Designing a minibinder against a halobacterial Knr4/Smi1-like protein

How can a small helical protein grip a surface that mixes charged side chains, exposed backbone and scattered hydrophobic patches? Each polar group it buries gives up water and needs a partner in return. This was the problem posed by a Knr4/Smi1-like domain-containing protein from Halobacteria, and the binder set against it had 85 residues.

Target sequence, possibly a single domain of the protein: MTATDSSIGEQAVAHLVEHGYGPRSEIRGCTDEELDSLEEQFDLELPAAYRSCMRHIRADTNGFFRGSEFTYPAPKYQRQFAEDSLDEWEHLDFSFDHSDFVFRGLQGSAFWFFDTEAGADPPVYRYMEDEEPELVSDTFSEWLFDEIRKRGTNAGDE

Starting binder: MKVTLEDLKELRNLYVDVLDKNKKNFDDETLEEIKEFLQRQVDKAKEKGNAEVQFKRMYKRMKRYFGKKEAEKVLKKIEKIDKKQ

The predicted pose of the binder on its target:
Amino acid sequence: MTATDSSIGEQAVAHLVEHGYGPRSEIRGCTDEELDSLEEQFDLELPAAYRSCMRHIRADTNGFFRGSEFTYPAPKYQRQFAEDSLDEWEHLDFSFDHSDFVFRGLQGSAFWFFDTEAGADPPVYRYMEDEEPELVSDTFSEWLFDEIRKRGTNAGDE
Amino acid sequence: MKVTLEDLKELRNLYVDVLDKNKKNFDDETLEEIKEFLQRQVDKAKEKGNAEVQFKRMYKRMKRYFGKKEAEKVLKKIEKIDKKQ
Repeated sequence: MTATDSSIGEQAVAHLVEHGYGPRSEIRGCTDEELDSLEEQFDLELPAAYRSCMRHIRADTNGFFRGSEFTYPAPKYQRQFAEDSLDEWEHLDFSFDHSDFVFRGLQGSAFWFFDTEAGADPPVYRYMEDEEPELVSDTFSEWLFDEIRKRGTNAGDE
Repeated sequence: MKVTLEDLKELRNLYVDVLDKNKKNFDDETLEEIKEFLQRQVDKAKEKGNAEVQFKRMYKRMKRYFGKKEAEKVLKKIEKIDKKQ
């Protein structure tokens, strides 16, 4: 049993509680069946860090990412929406590889993705309308923890 | 027919109004991210010297996420402003 995988998910929970999305008893995540369905749909294996974190994050996590397409079932639809958006956006030489997984959207203005074959905790890229893809975090877990802190701080200012 | 930069700025302002009316549907950071994106599109149109592409896309996005009825209200407001020139 690797402590690293469960440690990342437990770190995500700790960040959520610290930043006002708790108590821990209200934090719920995706089931293994839901995450398996993403793997089946896209014919890929989800990175361990993503699976570990999303076992603790769902749409009803007290407003976390409300209004953005991040929590299950949104990832089922973001790849196709991103591809449709690329076809509409001119002057771009980018296309997604089969191993890319689009895990977040922002109302069709931007999409976040990683290469599922780039390791257990892969780098995160963002693709914005009419702009080249940009590396925005060296790992998914860092990206997620930064987002929890940023959104909790803005929402939880006392 | 001919969309101006001022038409796009007015669309952005009206879009922000719709976002603020619906602010309970967003966390604060997501709301800010969308507003920043909308401003980015106005800036891009200014750099290009053409607002037609950005206007079409922004209107389509509003229609997709807030519905046809809301989007048509916004378009009518812009047309009314243009006629007063």

Nothing was measured in a lab, and every structure and outcome here was computed. Each trial applied several swaps to the best design so far, called the parent sequence, and was compared with it. Residues belong to the binder unless marked as the target's.

Trial 1. F26E, D27E, E33Y and R64L were made together. In the loop after helix 1, F26 rested on target G67, while D27 bonded to the backbone of target F65 and R66 and paired with target R151. On helix 2, E33 formed salt bridges with target R104 and R151; on helix 3, R64 lay against target F81. Predicted engagement of the target waned sharply. No reliable pose emerged, so the cause was uncertain, though tyrosine could not have replaced the charge of E33.

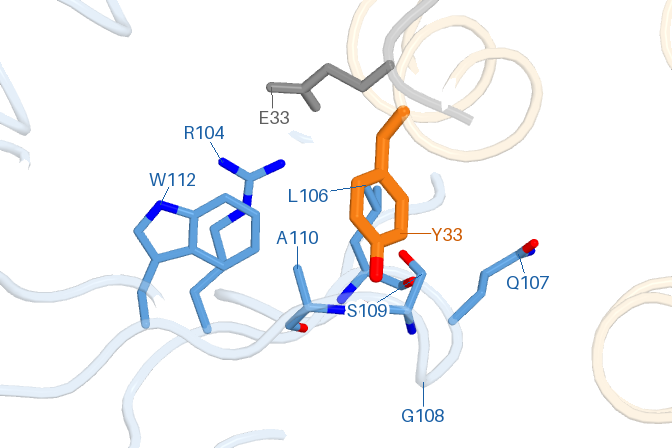
E33Y laid onto the earlier design's pose near target R104, L106 and W112, with the old side chain gray, the new one orange and target residues blue. Only one of the repeated predictions is pictured each time, with dashes for its possible hydrogen bonds; the description keeps to bonds found in a majority of the models.

Trial 2. T30K changed a helix 2 threonine that touched target G67 and S68 and hydrogen-bonded to target R151. R61Y changed a helix 3 arginine that bonded to the backbone of target Q107 and G108 and paired with target E129. By prediction, the pair left the binder holding on far less tightly. The complex could not be placed with confidence. Lysine beside a target arginine may have been repelled, or tyrosine may have fitted poorly.

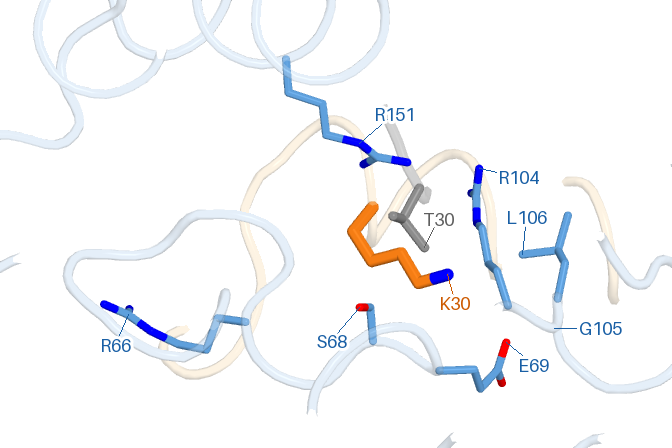
T30K near target R66, S68, R104 and R151.

Trial 3. F26Y altered the ring on target G67, and F37L, R40K and K44R ran along helix 2. F37 had touched target S109 and E129, R40 target M128 and E131, and K44 the backbone of target E129. The variant was predicted to bind more tightly and became the parent sequence. Y26 stayed on target G67, L37 settled against target L106 and S109, and R44 took over the salt bridge to target E131 from position 40. K40 still touched target M128, though near the like charge of target R126. Leucine meeting leucine may have helped, but no swap was isolated.

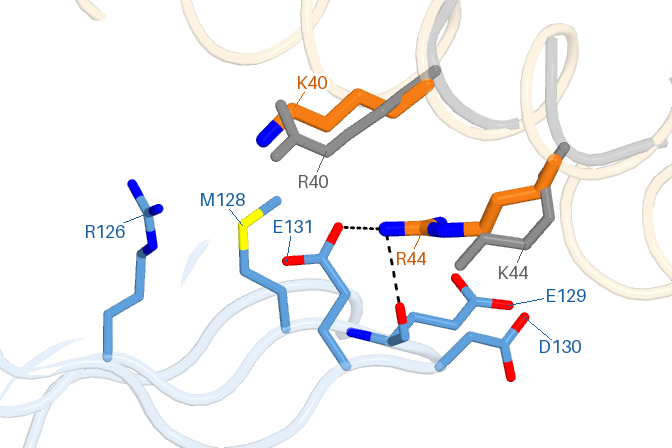
K44R and R40K beside target R126, M128, E129, D130 and E131.

Trial 4. The swaps were E29F, L37E, Q54N and Y65W. E29 had lain against target K150 and R151, and L37 against target L106 and S109. On helix 3, Q54 had hydrogen-bonded to target D130 and Y65 to target E69. The computed verdict was a large loss, with no dependable pose to inspect. Pushing a carboxylate against target L106 was one plausible cost, and removing an acid from beside two basic residues was another.

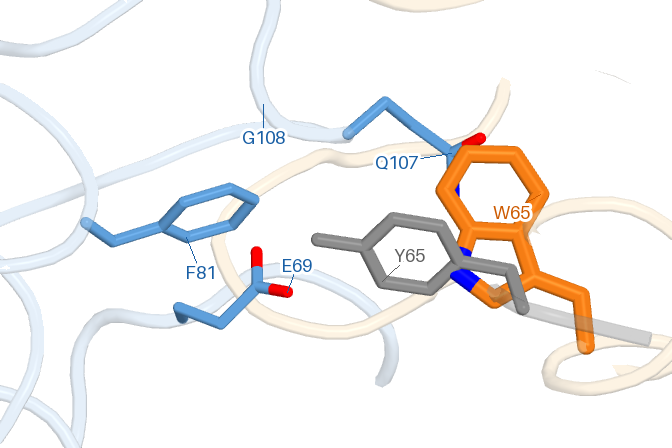
Y65W laid onto the earlier design's pose near target E69, F81, Q107 and G108.

Trial 5. Q41R, R61H, R64Y and Y65T came next. Q41 had only grazed target E129, R61 had bonded to target Q107, S109 and E129, R64 had touched target F81, and Y65 had reached target E69 and Q107. The set strongly destabilized the modelled complex. R41 gained a salt bridge to target E129, H61 bonded to target G108 and S109, and Y64 stayed on target F81. T65 bonded to target Q107 but no longer reached target E69, so its shortness may have contributed.

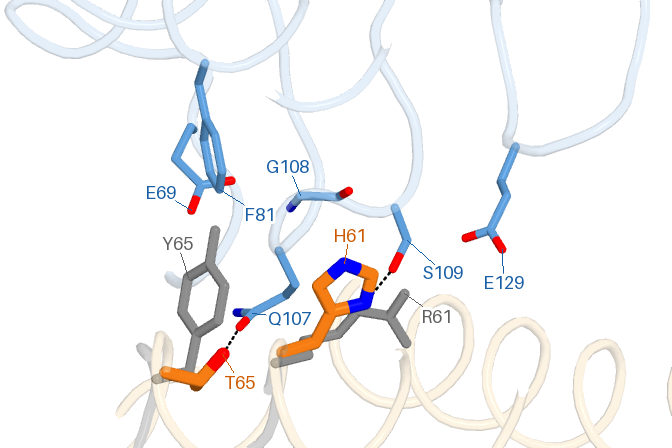
R61H and Y65T among target E69, Q107, G108, S109 and E129.

Trial 6. T30E replaced the threonine touching target G67, S68 and R151, and R44K the arginine contacting target E129, D130 and E131. Predicted engagement persisted about unchanged, and the parent sequence stayed. E30 hydrogen-bonded to the backbone of target G67 and S68, while D27 lost its backbone bonds to the same loop and K44 scarcely reached target D130. New bonds seemed to have offset old ones.

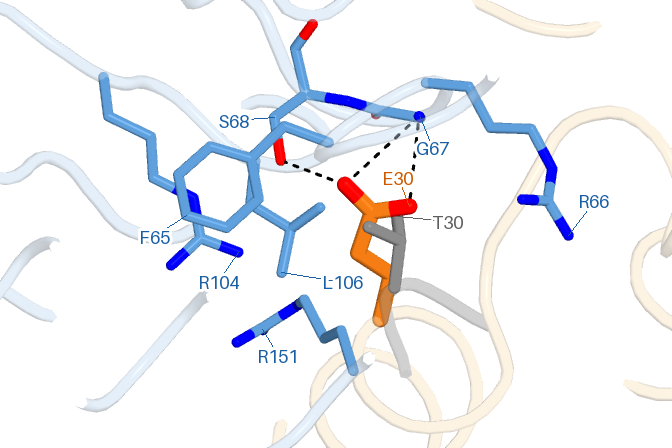
T30E beside target F65, G67, S68 and L106.

Trial 7. T30W was paired with K60Y. T30 had sat against target G67 and S68, and K60 on helix 3 had formed a salt bridge with target E88. The model suggested that these swaps left the binder much less tightly bound. W30 covered target G67, S68 and L106, but N25 lost its backbone bond to target G67, and Y60 found no lasting partner. The bulky indole may have displaced the binder's loop, although the lost salt bridge could also have mattered.

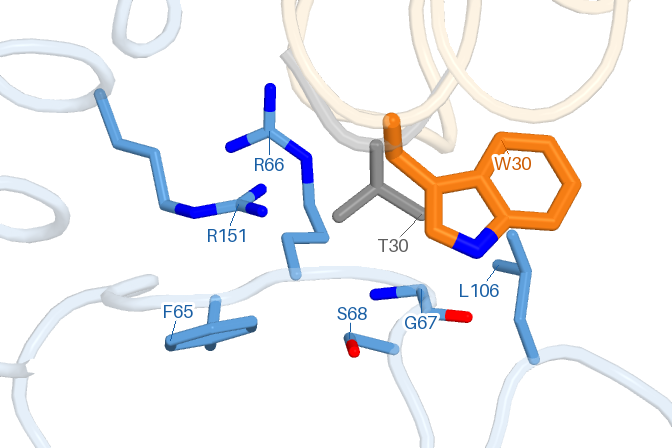
W30, from the T30W swap, with target G67, S68, L106 and R151.

Trial 8. Y26D changed the ring on target G67, and I34Q a helix 2 side chain nestled against target L106 and Q107. Binding was predicted to be far looser than for the parent sequence. D26 bonded to target R66 through backbone, and Q34 added a hydrogen bond to target Q107, but Y15 and R61 lost theirs to that residue. Trading two largely hydrophobic side chains for polar ones probably cost more than the new bonds repaid.

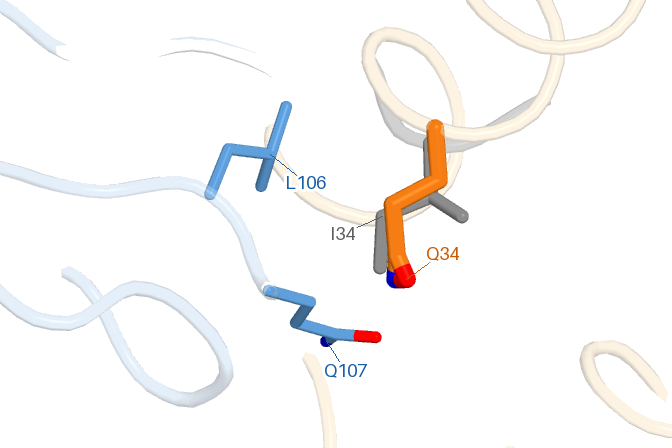
I34Q against target L106 and Q107.

Trial 9. E33Y returned, this time with R57Y. E33 had paired with target R104 and R151, while R57 on helix 3 had touched target W89 and paired with target E129 and D130. The predicted call was a loss. Y33 lay against target L106 and W112 and bonded to target R126; Y57 spread over target S85, E88, W89 and E129. Broad ring contacts apparently did not compensate for the salt bridges given up.

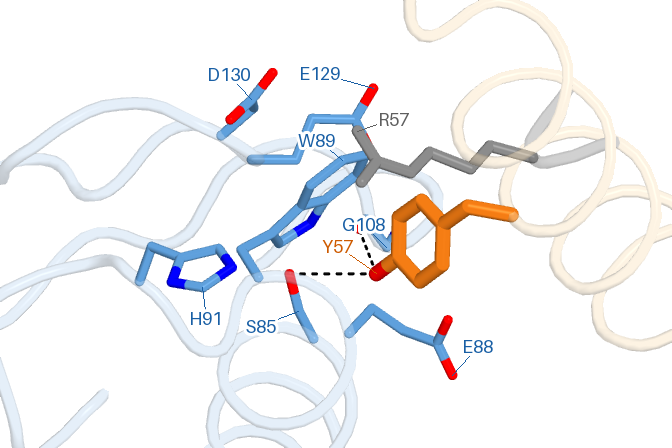
R57Y among target S85, E88, W89, E129 and D130.

Trial 10. T30E, again replacing the threonine beside target G67 and S68, was combined with I81V on helix 4, where isoleucine had no lasting target contact. The complex was computed to be about as stable as before, and neither swap was kept. V81 also stayed clear of the target, while E30 repeated its backbone bonds and D27 again lost its own. This came close to isolating T30E as an even trade.

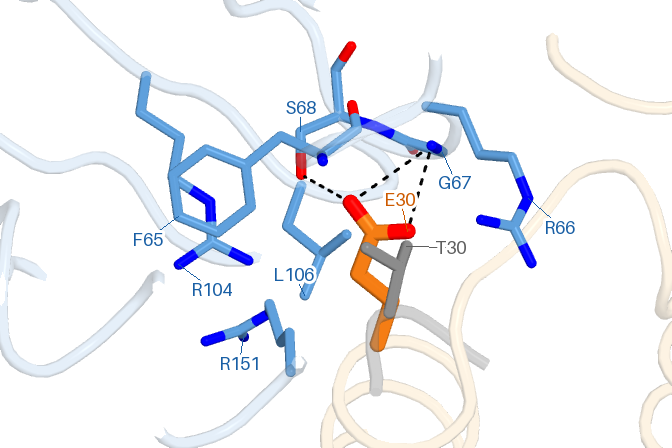
T30E near target F65, R66, G67 and S68.

Trial 11. Q54I and R61N both fell on helix 3. Q54 had hydrogen-bonded to target D130, and R61 had bonded to target Q107 and S109 and paired with target E129. Predicted engagement intensified, and this variant became the parent sequence. I54 packed against target W89. N61 kept the bonds to target Q107 and S109 and fitted against target G108, while Q41 now bonded to target S109 and E129. A new hydrophobic contact and a compact amide plausibly outweighed the lost salt bridge, though their shares were unknown.

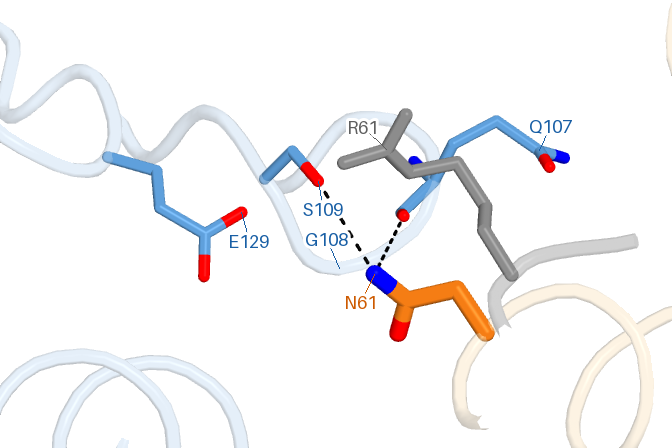
R61N beside target Q107, G108, S109 and E129.

Trial 12. The swaps were D27L and R57Q. D27 had bonded to the backbone of target F65 and R66 and paired with target R151; R57 now bonded to the backbone of target G108 and paired with target E129. The pair was expected to leave the binder less tightly bound. L27 kept the backbone bond to target R66, but it and Q57 merely touched the former charge partners. Losing a salt bridge at each end of the site was the likely cost.

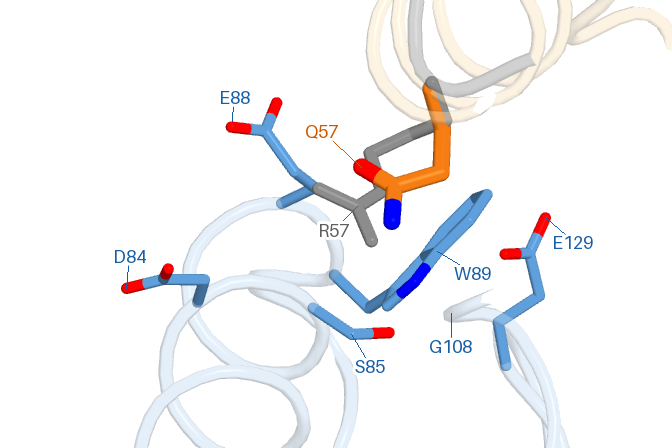
R57Q near target S85, E88, G108 and E129.

Trial 13. Y26M replaced the ring on target G67, and R44A the arginine that bonded to target D130 and paired with target E131. Predicted binding was on par with the parent sequence, which was retained. Both new side chains made only glancing contact. Neither the ring at 26 nor the salt bridge at 44 therefore appeared essential.

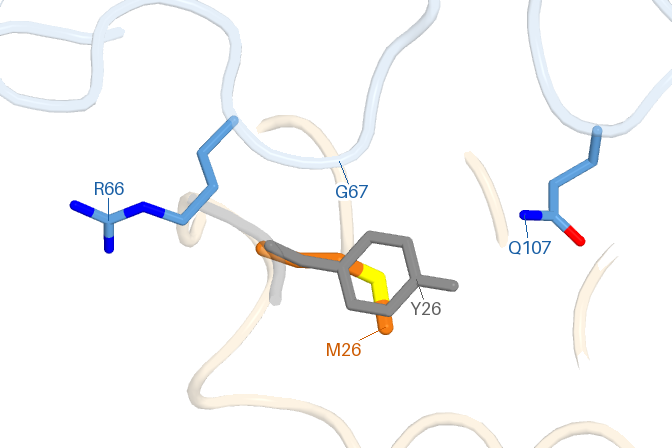
Y26M near target R66, G67 and Q107.

Trial 14. N25W, N61S, R64E and Y65Q were combined. N25 had shared a backbone bond with target G67, and N61 had bonded to target Q107 and S109. R64 had met target F81 and D84, and Y65 had bonded to target E69 and G108. The computed call was a loss. S61 kept its hydrogen bonds, but W25 only brushed the target, E64 lost contact, and Q65 touched just target Q107. Charge reversal beside target D84 and the missing tyrosine were both plausible causes.

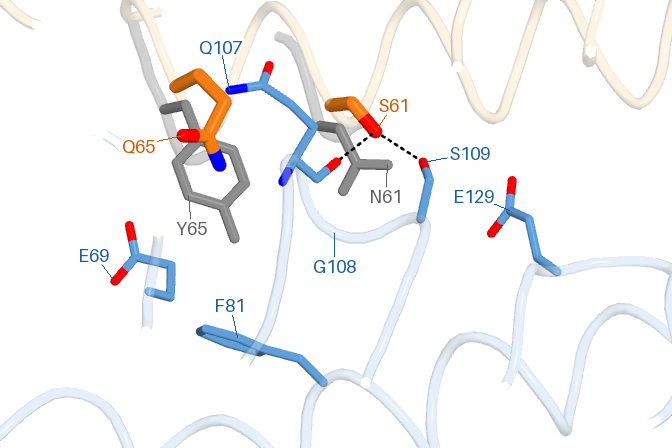
Y65Q and N61S among target E69, Q107, G108 and S109.

Trial 15. Y15F removed a helix 1 hydroxyl from a tyrosine that hydrogen-bonded to target Q107, and Y26Q replaced the ring on target G67. Together they destabilized the predicted complex. F15 hardly reached target Q107, and Y65 lost its bond to target E69, while Q26 still touched target G67. Because position 26 had tolerated methionine, the lost hydroxyl was a reasonable suspect, though a polar residue at 26 may also have hurt.

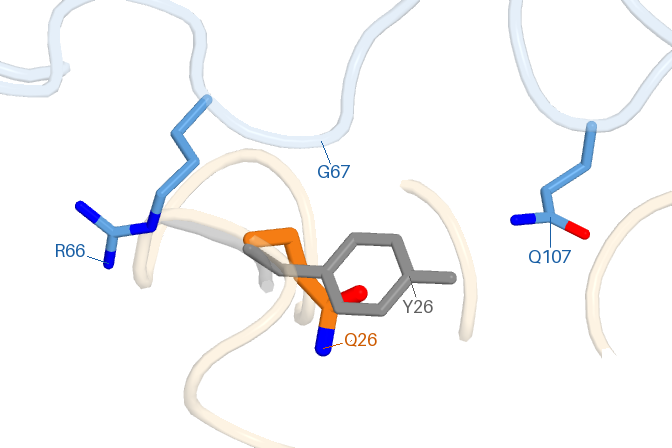
Y26Q beside target R66, G67 and Q107.

Trial 16. N50S, R57F, R64L and F66H were made together. N50, in a loop, had bonded to target D130; R57 and R64 had paired with target E129 and D84 respectively; F66 had skimmed target Q107. Modelled engagement waned. F57 packed widely, including against target W89, but S50 and L64 lost contact and H66 remained marginal. Once more, packing seemed a poor substitute for charge pairing on this acidic stretch.

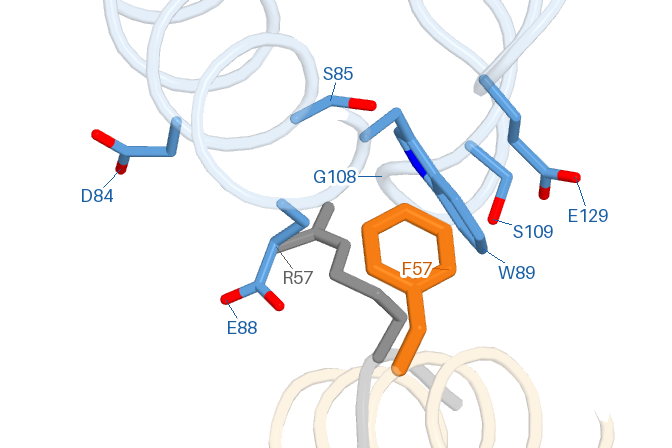
R57F among target S85, E88, W89, S109 and E129.

Trial 17. The swaps were E29Q, K60R, N61K and Y65N. E29 had rested on target K150 and R151, K60 had only grazed target D84, N61 had bonded to target Q107 and S109, and Y65 to target E69 and G108. By prediction, the binder held the target less tightly. R60 and K61 gained salt bridges to target E88 and E129, yet K61 and N65 gave up the backbone bonds at target Q107 and G108, and Q29 left target K150. Added charge apparently could not replace that close fit.

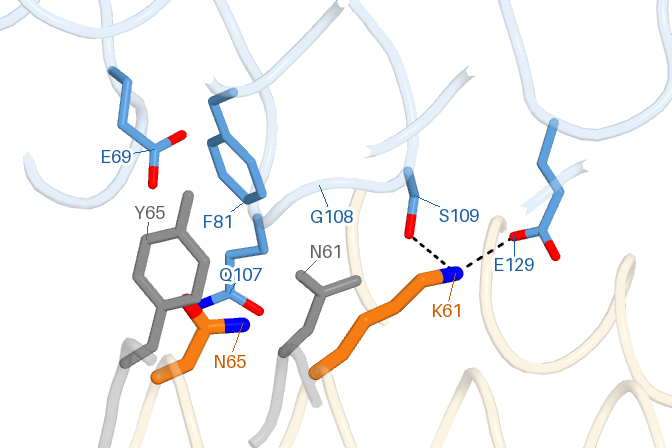
N61K and Y65N near target E69, Q107, G108, S109 and E129.

Trial 18. K40Q changed the lysine lying on target M128, and K48R a helix 2 lysine that hydrogen-bonded and paired with target D130. The variant was predicted to bind about as well as the parent sequence and was not adopted. R48 reproduced the lysine's contacts, while Q40 drew back from target M128. Either base seemed to serve at 48, and position 40 seemed to contribute little.

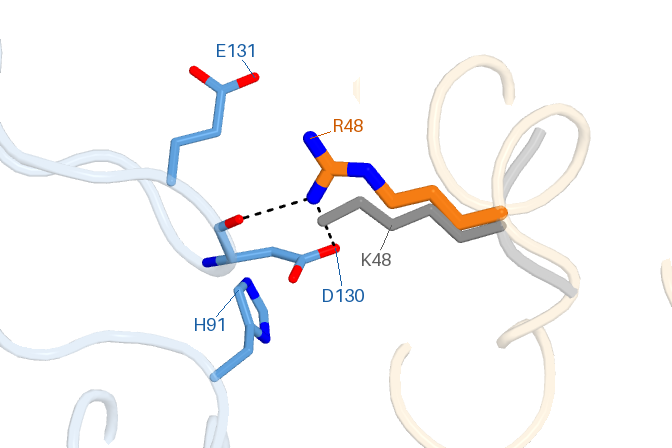
K48R beside target H91, D130 and E131.

The best design came from trial 11 and carried F26Y, F37L, R40K, K44R, Q54I and R61N. It was predicted to bind better than the start, with a confidently modelled interface.

Final binder: MKVTLEDLKELRNLYVDVLDKNKKNYDDETLEEIKELLQKQVDRAKEKGNAEVIFKRMYKNMKRYFGKKEAEKVLKKIEKIDKKQ

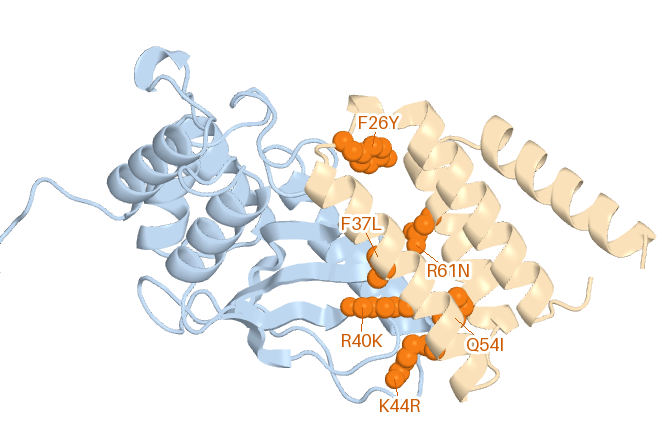
The whole final complex, with the target pale blue, the binder pale orange and side chains that differ from the start as orange spheres.

Because swaps came in groups, the preferences of single positions remained inferences. The predictions favored charges matched to each end of the site: acidic D27 and E33 facing target R104 and R151, and basic R57, R64 and lysine or arginine at 48 facing target E129, D84 and D130. Between them, they favored hydrophobic I34 and L37 on target L106, I54 on target W89, and Y15, N61 and Y65 hydrogen-bonding around target Q107 to S109. Position 30 accepted threonine or glutamate, while 40 and 44 appeared forgiving. The changes to avoid, by these predictions, were lysine or tryptophan at 30, acids at 26 or 37, rings at 61, replacing Y65, and trading the charges at 33 or 57 for aromatic packing.